# A nanobody against a DUF732 protein from Nocardiaceae

We start with a nanobody whose three binding loops rest against a mostly helical surface of its target, a DUF732 domain-containing protein from Nocardiaceae. Every structure and effect here is predicted, and none comes from a binding measurement.

Target: MTTVPPPAPLPPAPPAAGGIDSRSPDRIVADSGERGQRYLAALRVAGIPPTGMDAAEVLYAQGTCEALARGDARSSVLAEFDSVGTAYAQFLPMPADRIAEIYVSTAERTYC

Starting nanobody: QVQLVESGGGLVQPGGSLRLSCAASGFVSYGFTIAWFRQAPGKEREGVSWLRLLTGRTTYVDSVKDRFTISRHNANNTVYLQMNMLKPEDTAIYYCAASTRFFPRPGAEDMDYWGQGTQVTVSS

Backbone model:
């Protein structure tokens, strides 16, 4: 059961002038390459099941790595996952802060 | 391409409520952050509320916490700011903004797109 899903997919956009990115979910996952595949696999090993949200999860990793690289505090990056953690804790046997830690630490280990 | 149009501003007495709308048109990636900023006369533009489309996370500046609620409608790319218990200090032009960064910092400098603004006036 998905209790609080990631933001809904946006409707198809008109063609962007000048290279605005409007990638499909499959293209987002493909663009992440080998490190995206390692990240997704490591999430499953850590207990986050596949829910059809691979594109969103790859973007979580990208956002995590970008924020850490620019010097954001790790606690601030963990807080970005409060809503995701709360949603998943309703159907996973782990608390919301553990879920947030899995997303951030997995990105640190495999994607960043 | 991305256009943001605010509506719902107006004149209201202290303690009243307003709901602002921000309609987004053009391409909006679910990696974006949508935010409300405001600018009072003679002051710098300040952030009010942020919605991370990627994660659904919402945050608020302390002065509006528990009075304002940011939300979105999944079907129509519209973000709302429900403003309750309004005070004269909330008087400002309110702007909708969007960032293409996944986790932008809260300042205006991380926002890429801006609406034209809608006036909110709270006076007795």
């Amino acid at each position: 059961m998905t209790t609080v899903p990631p933001p809904a997919p946006l409707p198809p956009a008109p063609p962007a002038a000048g290279g605005i990115d409007s990638r499909s979910p499959d293209r987002i996952v493909a663009d992440s390459g080998e490190r995206g595949q390692r990240y997704l696999a490591a999430l499953r090993v850590a207990g986050i099941p596949p829910t059809g949200m691979d594109a969103a999860e790859v973007l979580y990793a990208q956002g995590t790595c970008e924020a850490l690289a620019r010097g954001d505090a790790r606690s601030s990056v963990l807080a970005e996952f409060d809503s995701v953690g709360t949603a998943y804790a309703q159907f996973l046997p782990m608390p919301a802060d553990r879920i947030a830690e899995i997303y951030v630490s997995t990105a640190e280990r495999t994607y960043c | 391409q991305v256009q943001l149009v605010e509506s719902g501003g107006g004149l209201v007495q202290p303690g009243g409520s307003l709901r602002l709308s921000c309609a987004a048109s053009g391409f909006v990636s679910y990696g974006f952050t949508i935010a409300w900023f405001r600018q009072a006369p003679g002051k710098e533009r300040e952030g009010v509320s942020w919605l991370r489309l990627l994660t659904g996370r919402t945050t608020y500046v302390d002065s509006v916490k528990d009075r304002f609620t940011i939300s979105r409608h999944n079907a129509n790319n519209t973000v709302y700011l429900q403003m309750n218990m309004l005070k004269p200090e909330d008087t400002a032009i309110y702007y909708c903004a969007a960032s293409t960064r996944f986790f932008p910092r809260p300042g205006a400098e991380d926002m890429d797109y801006w609406g034209q603004g809608t006036q909110v006036t709270v006076s007795s």

We number sequentially along each chain, without an antibody numbering scheme. In CDR1, Phe27 touches the target's Ile20, and Tyr30 its Ala56 and Leu59. In CDR2, Leu54 and Thr55 cover the target's Leu59, Tyr60 and Val84, while Arg52 and Arg57 form salt bridges with its Glu80. In CDR3, Phe102 and Phe103 lie around the target's Gly63, and Arg101 and Arg105 sit near its Arg70, with Arg105 also pairing with its Asp72.

We compare each variant with its parent, the best design up to that point.

## Y30L+T55E

Y30L+T55E is expected to hurt badly, and the variant has no reliable pose. In the parent, Tyr30 touches the target's Ala56 and Leu59, and Thr55 meets its Tyr60 and Val84 while hydrogen bonding to the Glu80 backbone. A glutamate might be repelled by Glu80, but we cannot separate the two changes.

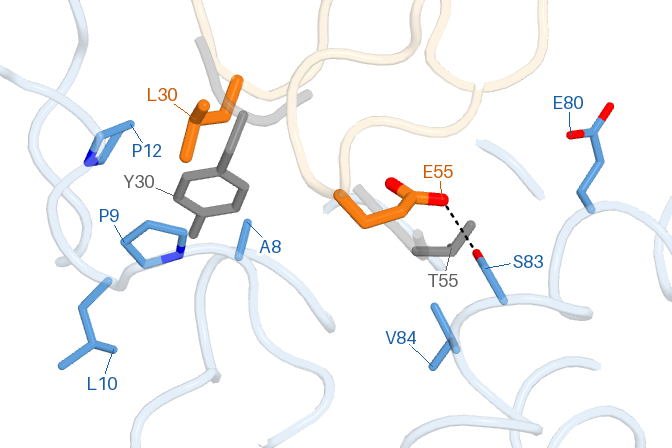
Y30L+T55E near the target's Glu80, Ser83 and Val84, with old side chains gray, new ones orange and target residues blue. Only one of the repeated predictions is pictured each time, with dashes for its possible hydrogen bonds; a bond that most other predictions lack is treated as absent in the text.

## L54R

With L54R, predicted binding is sharply reduced. CDR2's Leu54 lies against the target's Leu59 and Tyr60, and with arginine the model finds no convincing placement. A charged group probably suits this hydrophobic patch poorly.

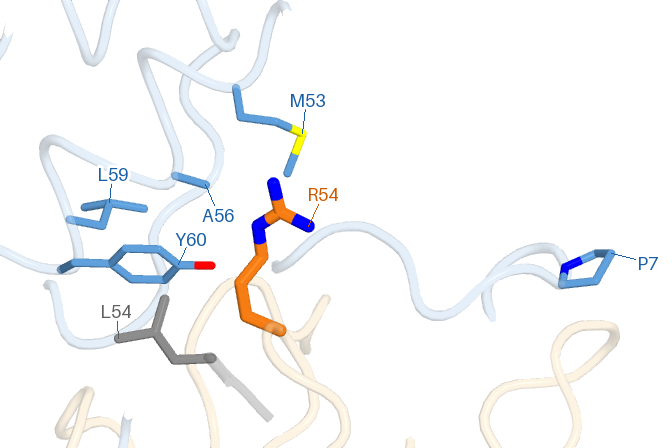
L54R beside the target's Ala56, Leu59 and Tyr60.

## L54T+P104E

L54T+P104E is predicted to be very harmful, leaving the pose uncertain. Threonine offers the target's Leu59 and Tyr60 less hydrophobic surface than leucine does. Pro104 only grazes the target's Arg70, though it may shape CDR3, so either change could be responsible.

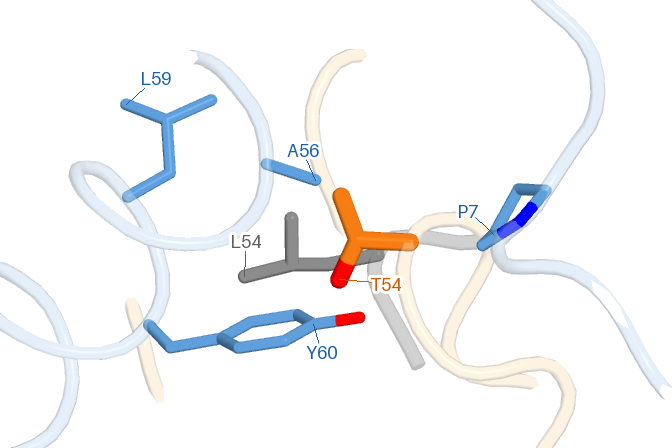
L54T, overlaid on the parent's pose, with the target's Leu59 and Tyr60.

## T55M+R57L

For T55M+R57L, predicted binding is greatly reduced, and no dependable complex emerges. The parent's Arg57 hydrogen bonds to the backbone of the target's Ala79 and pairs with its Glu80, and Thr55 bonds to the Glu80 backbone. Hydrophobic side chains cannot supply these polar links, which may explain the joint result.

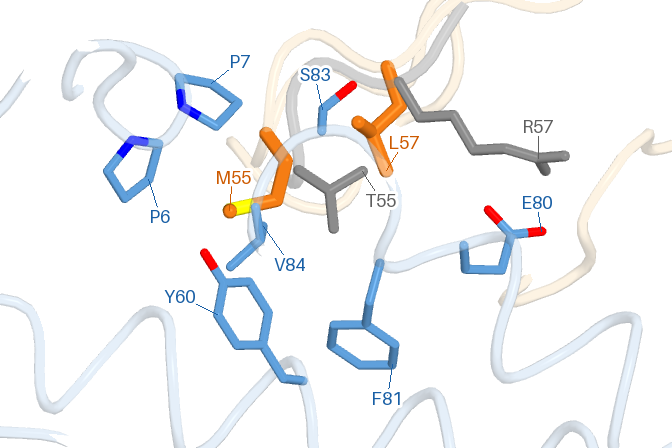
T55M+R57L, overlaid on the parent's pose, near the target's Tyr60, Glu80 and Val84.

## F103W

F103W is expected to hurt. Tryptophan keeps this CDR3 position's contacts with the target's Gly63, Glu80 and Phe81, keeps the backbone hydrogen bond to Arg70, and adds Thr64. But the pose shifts, and the nanobody's Thr55 loses its bond to the Glu80 backbone. The bigger ring seems to fit only at a cost elsewhere.

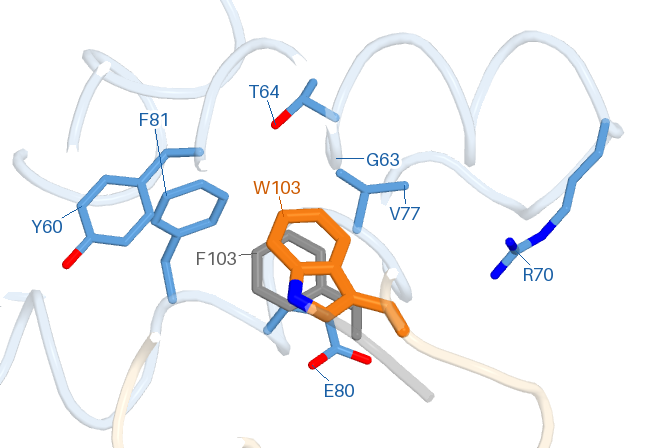
F103W among the target's Gly63, Thr64, Glu80 and Phe81.

## F102N

F102N is predicted to be severely harmful. The parent's Phe102 spreads over the target's Leu59, Gln62, Gly63 and Glu66, whereas the asparagine variant cannot be placed with confidence. A polar amide may be a poor cover for this stretch of helix.

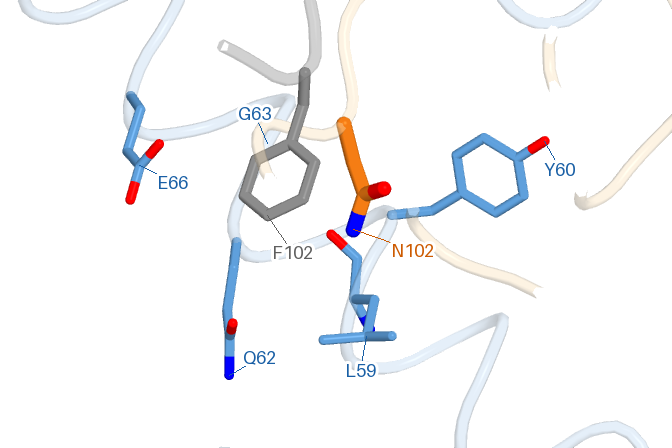
F102N facing the target's Leu59, Gln62, Gly63 and Glu66.

## S29R+F103R

We next take S29R+F103R, which is expected to hurt a great deal and gives no trustworthy pose. CDR1's Ser29 has no stable contact to lose. Replacing Phe103 takes a ring away from the target's Gly63 and Phe81 and brings positive charge near its Arg70. That is the likelier cause, although this pair cannot establish it.

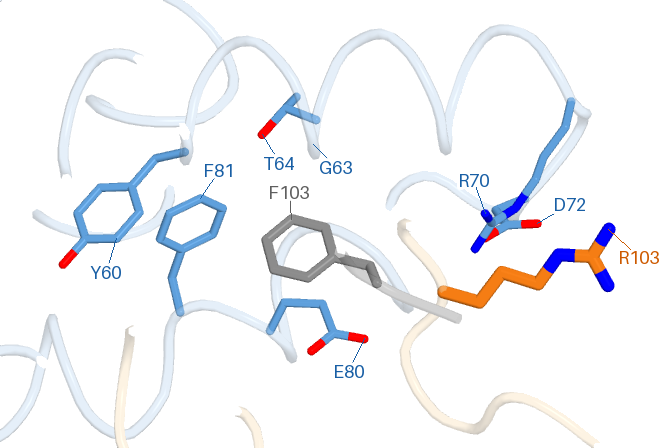
F103R, overlaid on the parent's pose, with the target's Gly63, Arg70 and Phe81.

## F103S

Predicted binding is much reduced by F103S, and the pose is again unresolved. Serine is presumably too small and polar to fill the space that Phe103 occupies among the target's Gly63, Glu80 and Phe81.

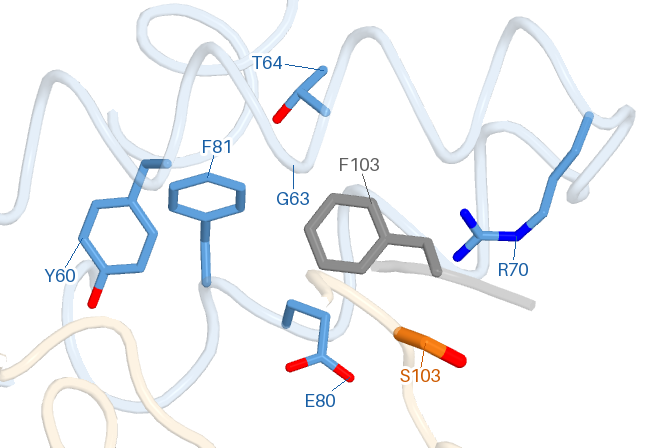
F103S with the target's Gly63, Glu80 and Phe81.

## L54A

L54A is predicted to be harmful. Alanine gives up leucine's packing against the target's Leu59 and Tyr60, making a backbone hydrogen bond to Tyr60 instead. As the nanobody moves, its Phe32 reaches the target's Ile20, but Thr55 loses its bond to the Glu80 backbone and Phe102 leaves Gln62. Hydrophobic bulk at position 54 appears to steady the wider interface.

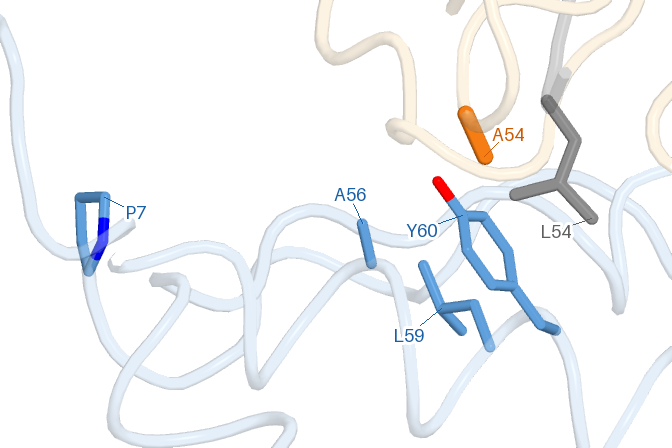
L54A next to the target's Leu59 and Tyr60.

## P104I

P104I is expected to hurt considerably, with no credible pose remaining. The contacts do not explain this, since Pro104 merely brushes the target's Arg70. Proline restricts the backbone, so it may hold the neighboring Phe103 in position.

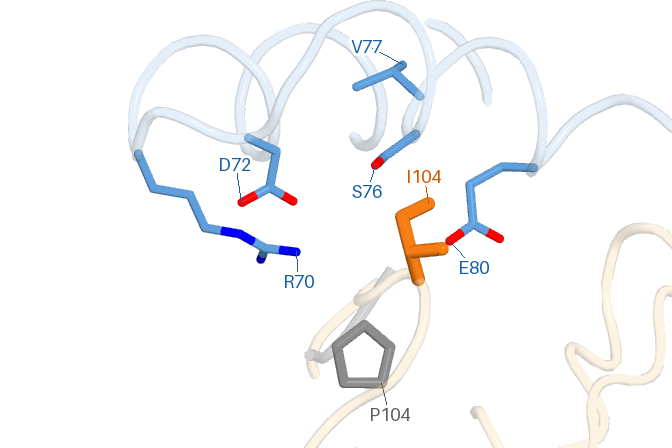
P104I, overlaid on the parent's pose, near the target's Arg70, Asp72 and Glu80.

## F27I+L54I

With F27I+L54I, predicted binding is essentially unchanged. In a shifted pose, Ile27 keeps the contact with the target's Ile20 and adds Ser22, while Ile54 keeps Leu59 and Tyr60 and adds Ala56. Isoleucine seems an adequate hydrophobic substitute, but the extra contacts bring no net gain, and we stay with the starting design.

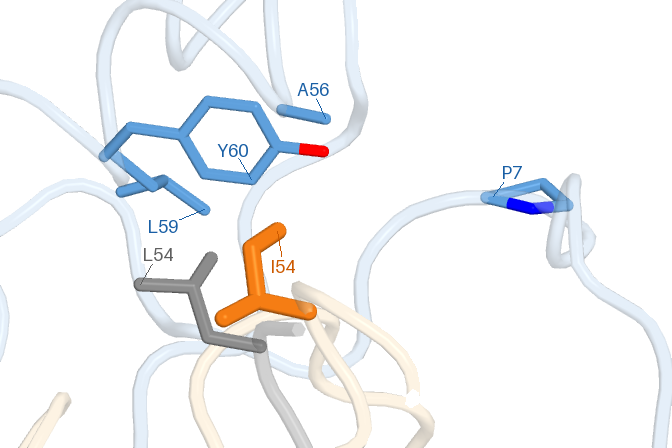
L54I against the target's Ala56, Leu59 and Tyr60.

## Y30N+R101Q

Y30N+R101Q is expected to help, and this variant becomes the parent. The pose shifts, and Asn30 only skims the target's Leu59, where tyrosine had covered both Ala56 and Leu59. In CDR3, Arg101 had sat close to the target's Arg70, positive beside positive, whereas neutral Gln101 hydrogen bonds to it. Trading repulsion for a bond is a plausible explanation, though neither change is tested alone.

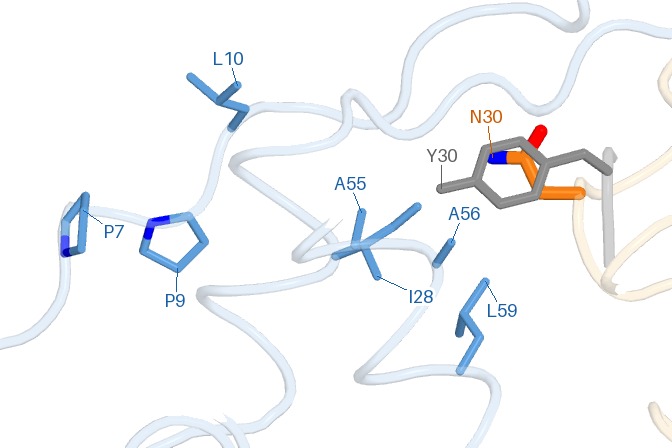
Y30N near the target's Ala55, Ala56 and Leu59.

## F32Y+F102P

Predicted binding is improved by F32Y+F102P, and we carry both changes forward. Neither residue at CDR1 position 32 makes a lasting contact here. Pro102 touches only the target's Gly63, where the parent's phenylalanine also reaches Leu59 and Gln62, so contacts do not account for the gain. Unlike the earlier asparagine, proline is nonpolar and may stiffen CDR3, but its share of the effect is unknown.

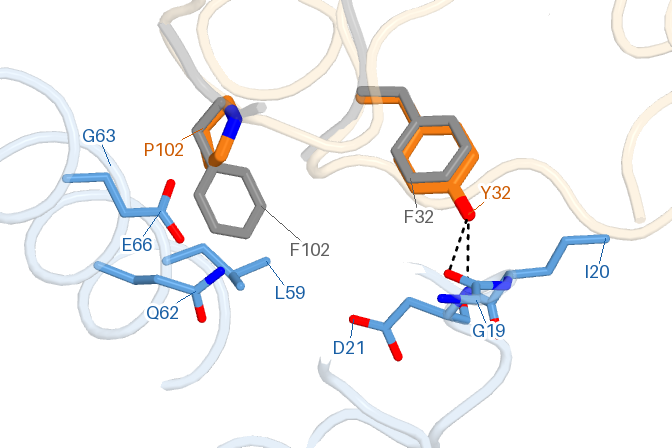
F32Y+F102P with the target's Asp21, Leu59, Gln62 and Gly63.

## R52G

R52G is predicted to be highly harmful, and the model cannot settle on a pose. Glycine removes Arg52's salt bridge to the target's Glu80 and may also loosen CDR2. Arg57, which pairs with the same glutamate in the parent, is apparently not enough alone.

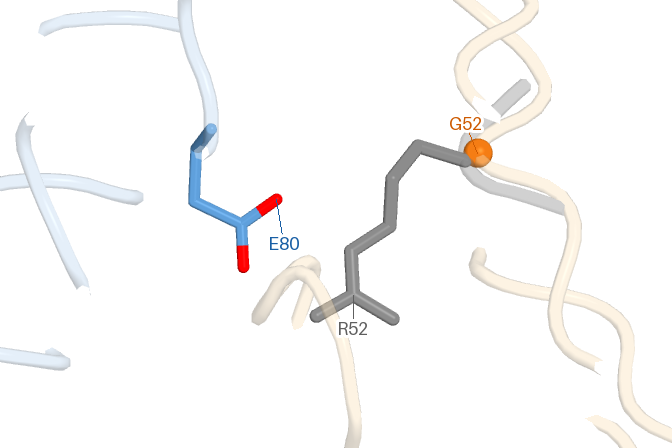
R52G, overlaid on the parent's pose, opposite the target's Glu80.

## R57G+F103Y

R57G+F103Y is expected to hurt severely, leaving no reliable placement. Glycine gives up Arg57's links to the target's Ala79 and Glu80. Tyrosine adds a hydroxyl to a ring that sits among the target's Gly63, Thr64, Glu80 and Phe81, where room may be short. Either could be costly.

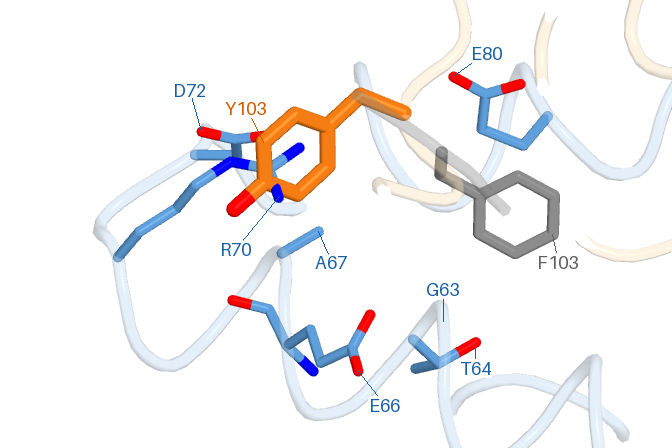
F103Y, overlaid on the parent's pose, near the target's Gly63, Thr64 and Glu80.

## F103E

Under F103E, predicted binding is drastically reduced and the pose becomes doubtful. Glutamate might in principle pair with the target's Arg70, but it replaces a ring that lies against Phe81 and the acidic Glu80. Together with serine and tryptophan, this suggests a site that prefers a hydrophobic group of phenylalanine's size.

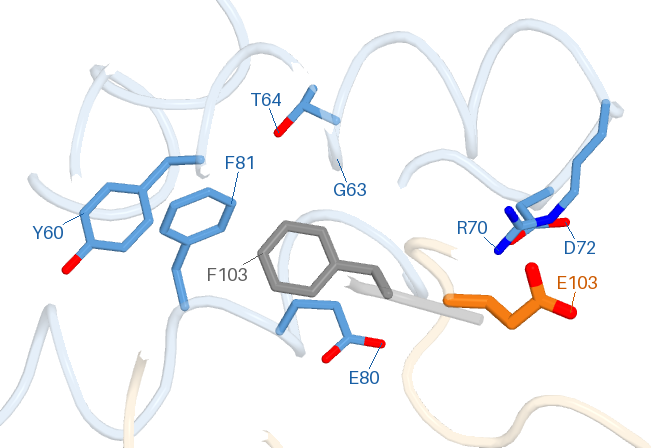
F103E, overlaid on the parent's pose, with the target's Arg70, Glu80 and Phe81.

## G31I

G31I is predicted to be helpful and gives us a new parent. Gly31 has only a glancing contact with the target's Leu59, whereas Ile31, in a shifted pose, forms a backbone-to-backbone hydrogen bond with its Ile20. The nanobody's Tyr32 now rests against the target's Gly19 and Asp21 and hydrogen bonds to Asp21, while Phe27 leaves Ile20 and Leu54 leaves Ala56. Since the new bond uses the main chain, isoleucine may act by favoring a CDR1 shape that meets this target loop.

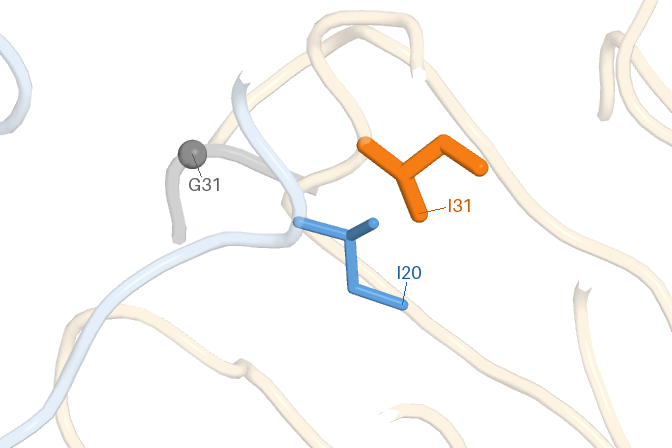
G31I beside the target's Ile20, with the parent overlaid on the new pose.

## Y32F+P104K

Y32F+P104K is expected to hurt substantially and yields no convincing complex. The parent's Tyr32 touches the target's Gly19, Asp21 and Leu59 and hydrogen bonds to Asp21 and Arg23, but phenylalanine has no hydroxyl to offer. Lysine removes Pro104 and adds positive charge near the target's Arg70. Because losing that proline was very costly before, we cannot pin this on the hydroxyl.

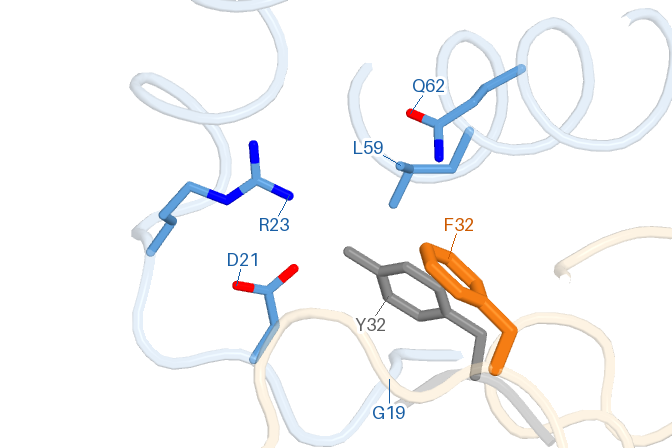
Y32F, overlaid on the parent's pose, with the target's Gly19, Asp21 and Arg23.

## T55A

With T55A, predicted binding is reduced. The parent's Thr55 sits against the target's Tyr60 and Val84, while alanine makes only faint contact with them and with Glu80 and Ser83. Thr55's bond to the Glu80 backbone is already absent in this parent, so lost packing is the likelier explanation.

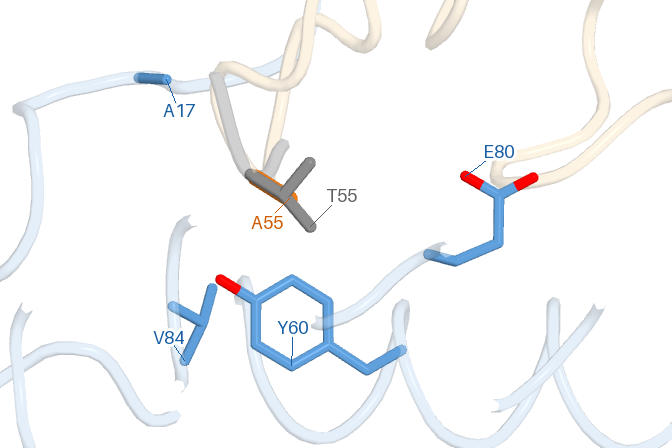
T55A near the target's Tyr60, Glu80 and Val84.

## The resulting design

The best design overall is the G31I variant, which carries Y30N+G31I+F32Y+R101Q+F102P. Its predicted binding is greatly improved over the start, and its interface is modelled with confidence.

Final nanobody: QVQLVESGGGLVQPGGSLRLSCAASGFVSNIYTIAWFRQAPGKEREGVSWLRLLTGRTTYVDSVKDRFTISRHNANNTVYLQMNMLKPEDTAIYYCAASTQPFPRPGAEDMDYWGQGTQVTVSS

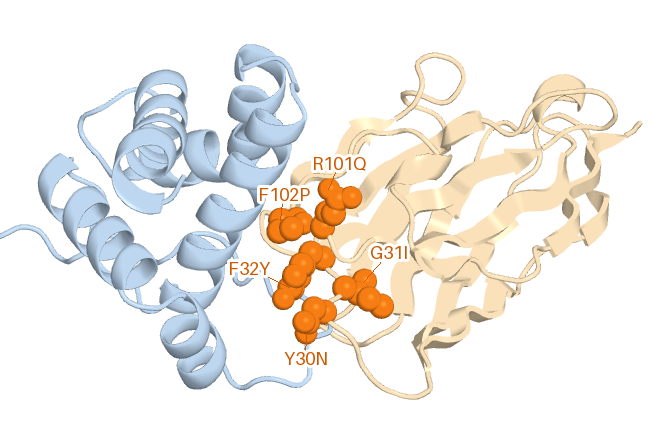
The final complex, with the target pale blue, the nanobody pale orange and side chains that differ from the start as orange spheres.

## What this target wants from a binder

On the helical surface, the predictions favor hydrophobic side chains of well-matched size. Phe103 fits among the target's Tyr60, Gly63, Thr64, Glu80 and Phe81, and no replacement tried matches it. Position 54 suits leucine, or probably isoleucine, against the target's Leu59 and Tyr60, and Thr55 covers its Tyr60 and Val84. Position 102 accommodates phenylalanine or proline over the target's Gly63, and Pro104 appears to support that loop.

They also favor positive charge facing the target's Glu80, supplied by Arg52 and Arg57, although only Arg52 is tested alone. Beside the target's Arg70, neutral Gln101 looks preferable to arginine, with the caveat that it arrives together with Asn30.

The target's loop from Gly18 to Arg23 offers a further hold. The nanobody's Ile31 and Leu53 bond to its backbone, Tyr32 bonds to Asp21 and Arg23, and the framework's Arg72 and Asn77 reach Gly18 and Ile20, respectively.

The predictions argue against charged or very small side chains at positions 54 and 103, tryptophan at 103, asparagine at 102, alanine at 55, and the loss of Arg52 or Pro104.